Substitutions in a minibinder against the probable Fe(2+)-trafficking protein of Acinetobacter baumannii

The binder covered a surface of this probable Fe(2+)-trafficking protein made up of a loop rich in phenylalanine and proline, a second loop carrying valine and phenylalanine, and helices with both nonpolar and charged side chains. All structures and outcomes here were computed, not measured in a lab.

Target sequence: MSRQVFCRKYQMEMEGLDFAPFPGAKGQEFFENVSKQAWQEWLQHQTTLINEKRLNVFEPEAKKFLEEQREKFFNNDESVEKAEGWKPE

Starting binder, 87 residues: SDFYDRLSPKEKQLYVQSQILRNVDVLDEVDKPDFDFSPISRGANEEWRDEVRRLVELLEDAGLRGKPIYRRARRVLRKLERYLRSQ

Folding the sequences together gives this model.
Amino acid sequence: MSRQVFCRKYQMEMEGLDFAPFPGAKGQEFFENVSKQAWQEWLQHQTTLINEKRLNVFEPEAKKFLEEQREKFFNNDESVEKAEGWKPE
Amino acid sequence: SDFYDRLSPKEKQLYVQSQILRNVDVLDEVDKPDFDFSPISRGANEEWRDEVRRLVELLEDAGLRGKPIYRRARRVLRKLERYLRSQ
């Protein structure tokens, strides 16, 4: 455990990401405020949403929806879409 | 990979979409004509280059070379590689 951040989702100090997940202000915000664990859980949740909602990621509406869900996920908003787990195996 | 090869066609499609989404913000930002590499660490650029390279390879394996996302990922990969070579 090297870098610690105060994780917005879990409201405690946790191991942070090694690098920002993407460049720009938003990527930096996640780098500073979201734990490695919370980010990985979001990625799993995003995959589940694609499967359960049958999203087409090439459509702008799908991207906008997923960006909104990402904010809700990290803010622990009760209105975040719930989904059954998807497993490739 | 062994994992990917075991997936059904529907599962392969879902996996490809999830991998596109994991990279889409990197693609969006780096593809901007005015994108500035200067405040970004070499390590971060290398990680993003490696992730985009893996996406390009996946799209090739999935038969998606004809899709705009493939050309975009290739363009971004070249931009990252060019910058990293110049350092």
């Amino acid at each position: 455990m090297s870098r610690q951040v105060f994780c917005r989702k879990y409201q405690m100090e946790m191991e942070g990401l090694d690098f920002a997940p993407f460049p720009g202000a938003k990527g930096q915000e996640f780098f500073e405020n979201v734990s490695k664990q919370a980010w990985q859980e979001w990625l799993q949740h995003q995959t589940t949403l694609i499967n359960e909602k049958r999203l087409n990621v090439f459509e702008p509406e799908a991207k906008k929806f997923l960006e909104e869900q990402r904010e809700k996920f990290f803010n622990n908003d009760e209105s975040v879409e719930k989904a059954e787990g998807w497993k490739p195996e | 990979s062994d994992f990917y090869d075991r997936l059904s066609p529907k599962e392969k499609q879902l996996y490809v979409q999830s991998q596109i989404l994991r990279n889409v913000d990197v693609l969006d930002e780096v593809d901007k004509p005015d994108f500035d590499f200067s405040p970004i660490s070499r390590g971060a650029n290398e990680e993003w280059r490696d992730e985009v390279r893996r996406l390009v390879e996946l799209l090739e394996d999935a038969g998606l070379r004809g899709k705009p996302i493939y050309r975009r990922a290739r363009r971004v990969l070249r931009k990252l590689e060019r910058y990293l070579r110049s350092q």

Binder helix 2 lay along the target's helices and its V57/F58 loop, while binder helix 3 met the target loop around F22. Each mutant was compared with the parent sequence, meaning the best design up to that point. Residues belong to the binder unless marked as the target's.

If E11I+Q17Y+A44R was introduced, predicted binding weakened greatly. Y17 reached target N56 and F58 but gave up the glutamine's hydrogen bond to the target V57 backbone, and position 11 lost target W86. A new hydrogen bond from R44 to the target A20 backbone evidently did not compensate.

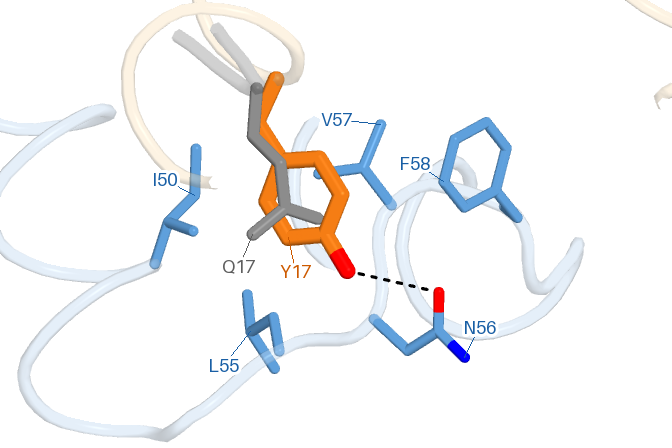
Q17Y beside target N56, V57 and F58, with the old side chain gray, the new one orange and target residues blue. Only one of the repeated predictions is pictured each time, with dashes for its possible hydrogen bonds; the discussion ignores those that don't recur across predictions.

Set against the parent sequence, L7W+E11L+G43F+E47M roughly matched it in predicted binding and was not kept. F43 lay against target D18 and F19, M47 stayed on F19, and position 11 again lost target W86. The extra nonpolar contact brought no net benefit in this combination.

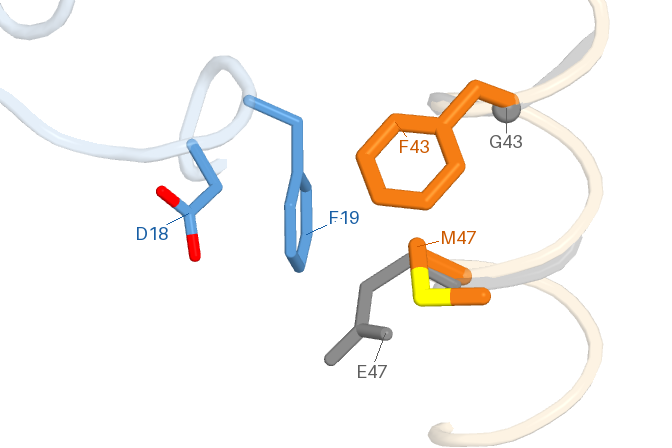
G43F and E47M beside target D18 and F19.

L7Y+D28W+W48I was expected to weaken binding severely. The binder could no longer be placed reliably. D28 had formed a salt bridge with target K63, and W48 had covered target A20, F22 and P23 while hydrogen bonding to the A20 backbone. Neither replacement offered the same chemistry.

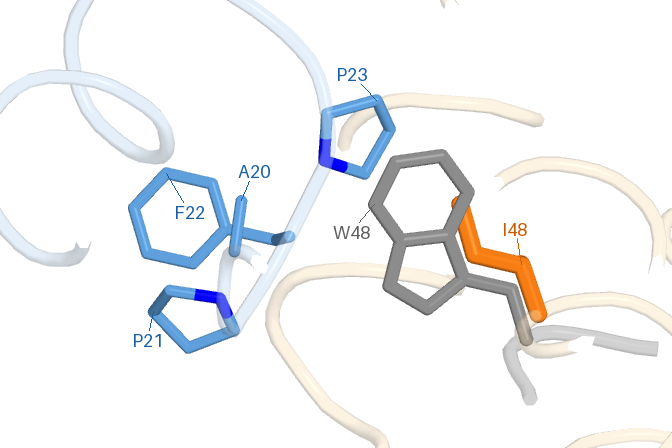
W48I with target A20 through P23.

Were the binder to take on V26L, predicted binding would hardly change. The longer leucine kept target F22 and reached P23, while L21 lost target Q46. Either aliphatic side chain seemed acceptable, and valine stayed.

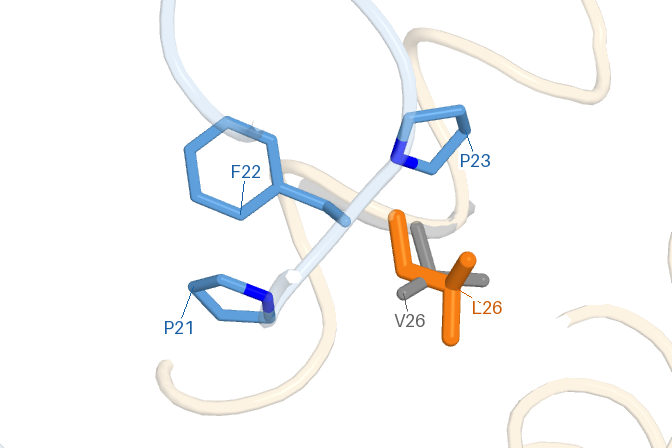
V26L with target P21, F22 and P23.

In the L7I+I20V+R22Y+D25E mutant, modelled recognition of the target was far poorer. E25 preserved the salt bridge to target R70, and Y22 added hydrogen bonds to target L43 and T47. However, the shorter V20 only grazed target F58, and both L14 and L21 came off target I50, suggesting that lost nonpolar packing outweighed the polar gains.

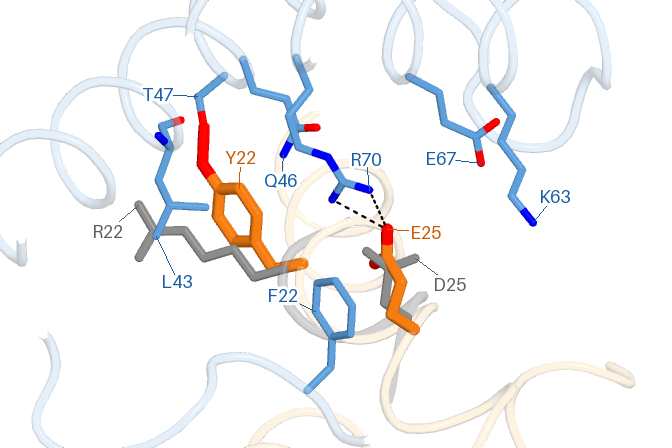
D25E and R22Y among target F22, L43, T47 and R70.

If L14W+L21V+E29M+I69R was introduced, predicted binding fell sharply, leaving no dependable bound arrangement. Both leucines had rested on target I50, and I69 on target F58. Enlarging one leucine, shrinking the other and charging position 69 may have spoiled that fit.

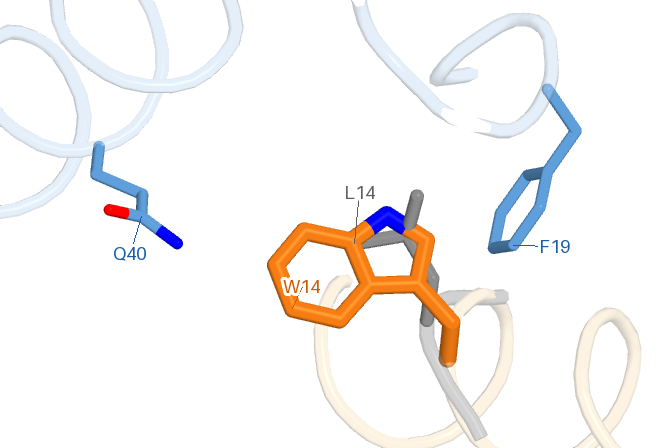
L14W with target F19 and Q40, the old binder overlaid on the new pose.

Y15L+L21W+D25T+V30F fell far below the parent sequence in the predictions, and its placement was uncertain. L21 had nestled among target Q46, I50, V57 and L66, where tryptophan may be too large. Threonine also lacked the charge that D25 had paired with target R70.

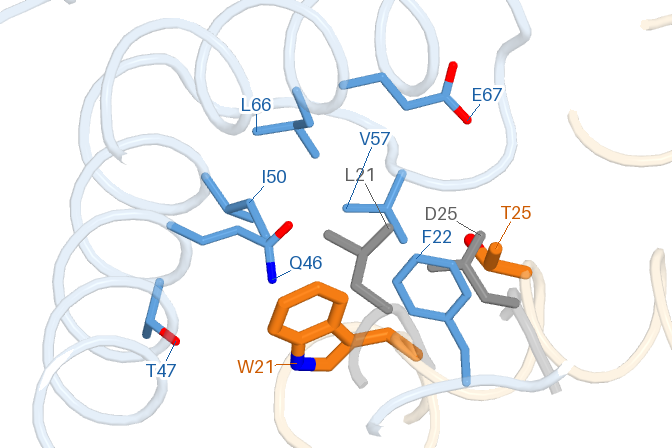
L21W and D25T with target F22, I50, V57 and L66.

L14E+Q17F+S18R+Q19L was expected to weaken binding greatly. E14 lost the leucine's contacts with target I50, N51 and W86, while F17 kept I50 but lost the hydrogen bond to target V57. I20 also left target F58 and L21 left target L66, as though helix 2 had shifted.

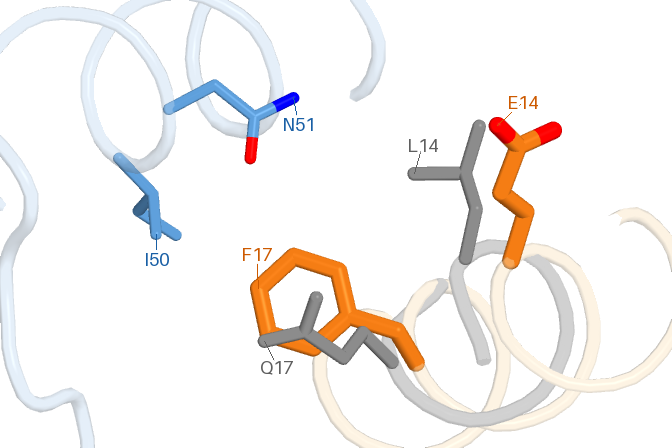
Q17F and L14E with target I50 and N51, the old binder overlaid on the new pose.

Were the binder to take on W48M alone, the result would be a large loss of predicted binding. Methionine retained target P23 but lost A20 and F22, along with the backbone hydrogen bond. Tryptophan probably suited this loop because its indole supplies both a broad flat face and an NH donor.

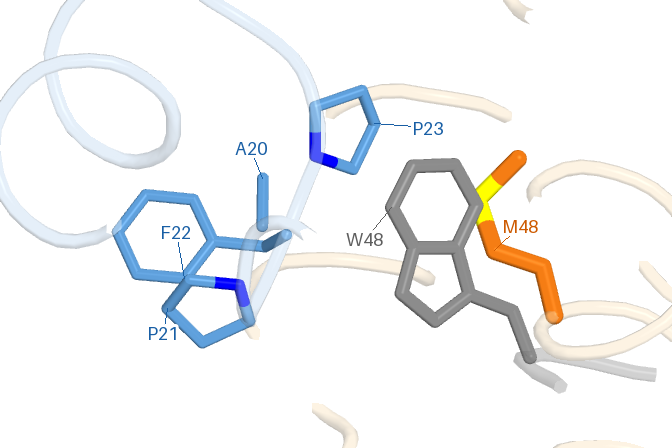
W48M with target A20 through P23.

In the I40Y mutant, predicted recognition was better. Isoleucine in this binder loop had only brushed target P23, whereas tyrosine rested against it and hydrogen bonded to the target G24 backbone. Aromatic rings pair well with proline, so both ring and hydroxyl plausibly helped. This became the parent sequence.

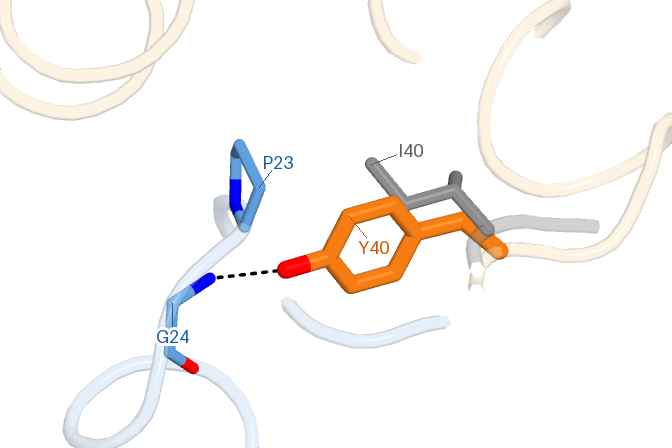
I40Y with target P23 and G24.

If Q17I was introduced, predicted binding weakened. Isoleucine still touched target I50 and V57, but its side chain could not hydrogen bond to the V57 backbone. L14 and I20 also lost packing, so the glutamine may have helped position helix 2.

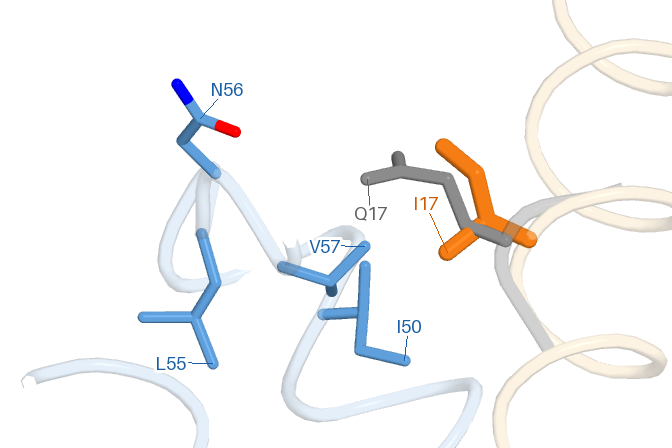
Q17I with target I50, L55 and V57.

L14E+L21M+G43A outperformed the parent sequence in predicted binding and replaced it. Flexible M21 kept target I50, V57 and L66 and traded Q46 for K63. A43 settled against target F19, and alanine also favors a helix more than glycine does. E14 retained only target N51. No substitution could be credited alone, but L14E, earlier part of a large loss, was evidently tolerable here.

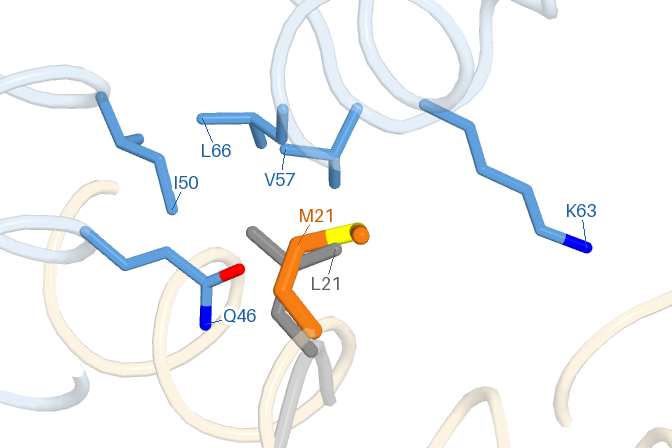
L21M among target Q46, I50, V57, K63 and L66.

E14Q was expected to leave binding about as it was. Glutamine met target N51 just as glutamate had, suggesting that the charge mattered little. E14 stayed.

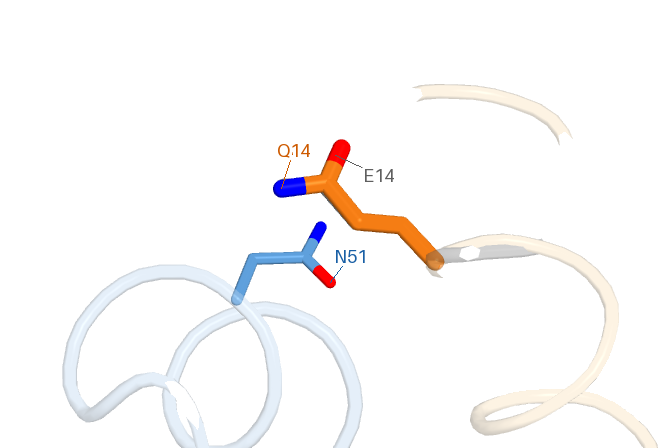
E14Q beside target N51.

Were the binder to take on S18V+R22W+Y40T+A43W, predicted binding would drop steeply. No trustworthy pose emerged. Threonine removed the tyrosine that had engaged target P23 and G24, and the tryptophans may have crowded target L43 and F19, though the cause remained unresolved.

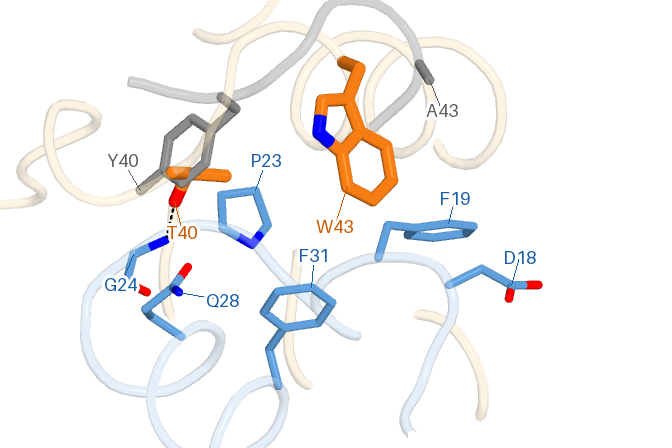
Y40T and A43W with target F19, P23 and G24.

In the I69M mutant, modelled recognition was essentially unchanged. Both side chains only skimmed target F58 from helix 4, which probably left little to gain or lose. Isoleucine was retained.

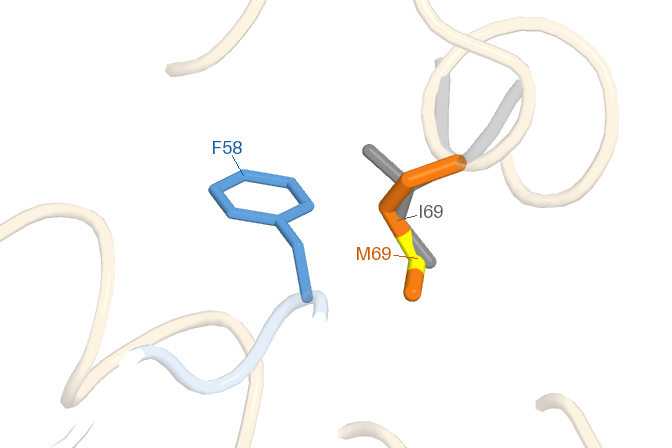
I69M beside target F58.

If E14Q+Q17A+V24A+P39A was introduced, predicted binding stayed about the same, and the set was not adopted. A17 still touched target V57 but lost I50 and the backbone hydrogen bonds to target L55 and V57. A24 stayed against target K63, which gained a salt bridge from D25. That may have compensated, or alanine may simply have fitted position 17 better than isoleucine had.

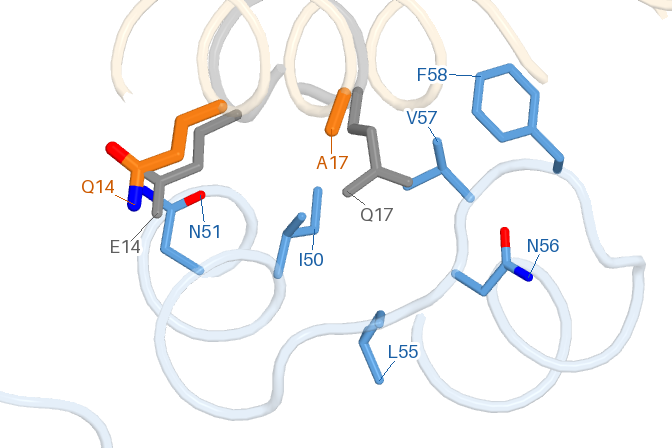
Q17A and E14Q with target I50, N51, L55 and V57.

I20F+E29Y+W48R+I69F trailed the parent sequence by a wide predicted margin and had no reliable docked position. Given W48M, removing the indole from target A20, F22 and P23 was a likely contributor, although the new rings at positions that had faced target F58 and P23 could also have interfered.

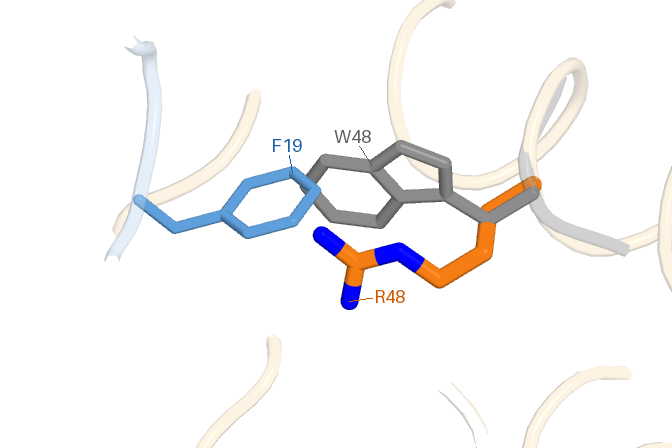
W48R with target F19, the old binder overlaid on the new pose.

V24A+E47H+E51R+R72K was expected to improve binding slightly, and it was carried forward. R51 hydrogen bonded to the backbone of target P21, which glutamate had scarcely reached. H47 stayed on target F19, and K72 made no lasting contact. As in the earlier mutant containing V24A, D25 gained a salt bridge to target K63, perhaps because alanine left more room.

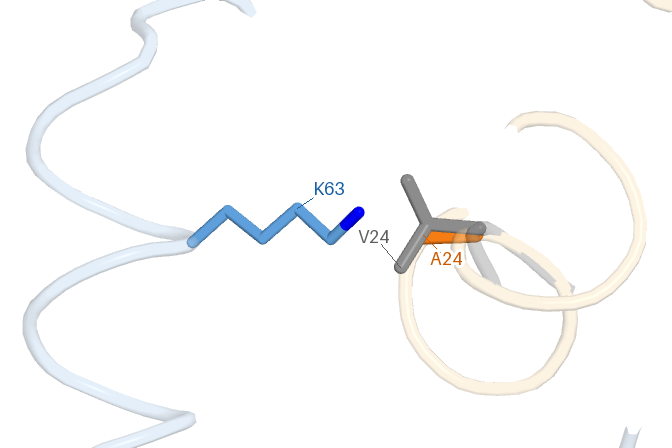
V24A beside target K63.

The best design overall therefore carried L14E+L21M+V24A+I40Y+G43A+E47H+E51R+R72K. It had a confidently modelled interface and was predicted to bind far better than the starting binder.

Final binder: SDFYDRLSPKEKQEYVQSQIMRNADVLDEVDKPDFDFSPYSRAANEHWRDRVRRLVELLEDAGLRGKPIYRKARRVLRKLERYLRSQ

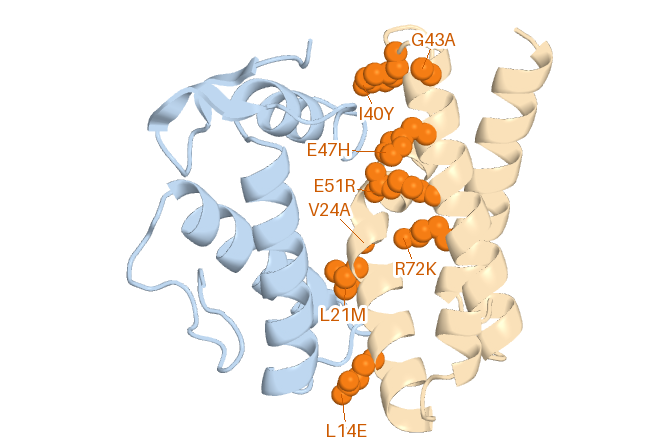
The final complex, with the target pale blue, the binder pale orange and side chains that differ from the start as orange spheres.

On the target's F19 to G24 loop, the predictions favored aromatic side chains that also hydrogen bond to backbone. Tryptophan at binder position 48 and tyrosine at 40 had the clearest support, each from a single substitution. Alanine at 43 and arginine at 51 were favored only as members of groups.

Along binder helix 2, the predictions favored leucine or methionine at 21 against target I50, V57 and L66, isoleucine at 20 against target F58, and aspartates at 25 and 28 facing target R70 and K63, though these were only varied in combinations. Glutamine at 17 did better than isoleucine, with alanine tolerated in one set, while positions 14, 26 and 69 accepted conservative changes. The changes to avoid were replacing W48, putting a bulky hydrophobic residue at 17, and combinations that sharply resized the side chains around target I50.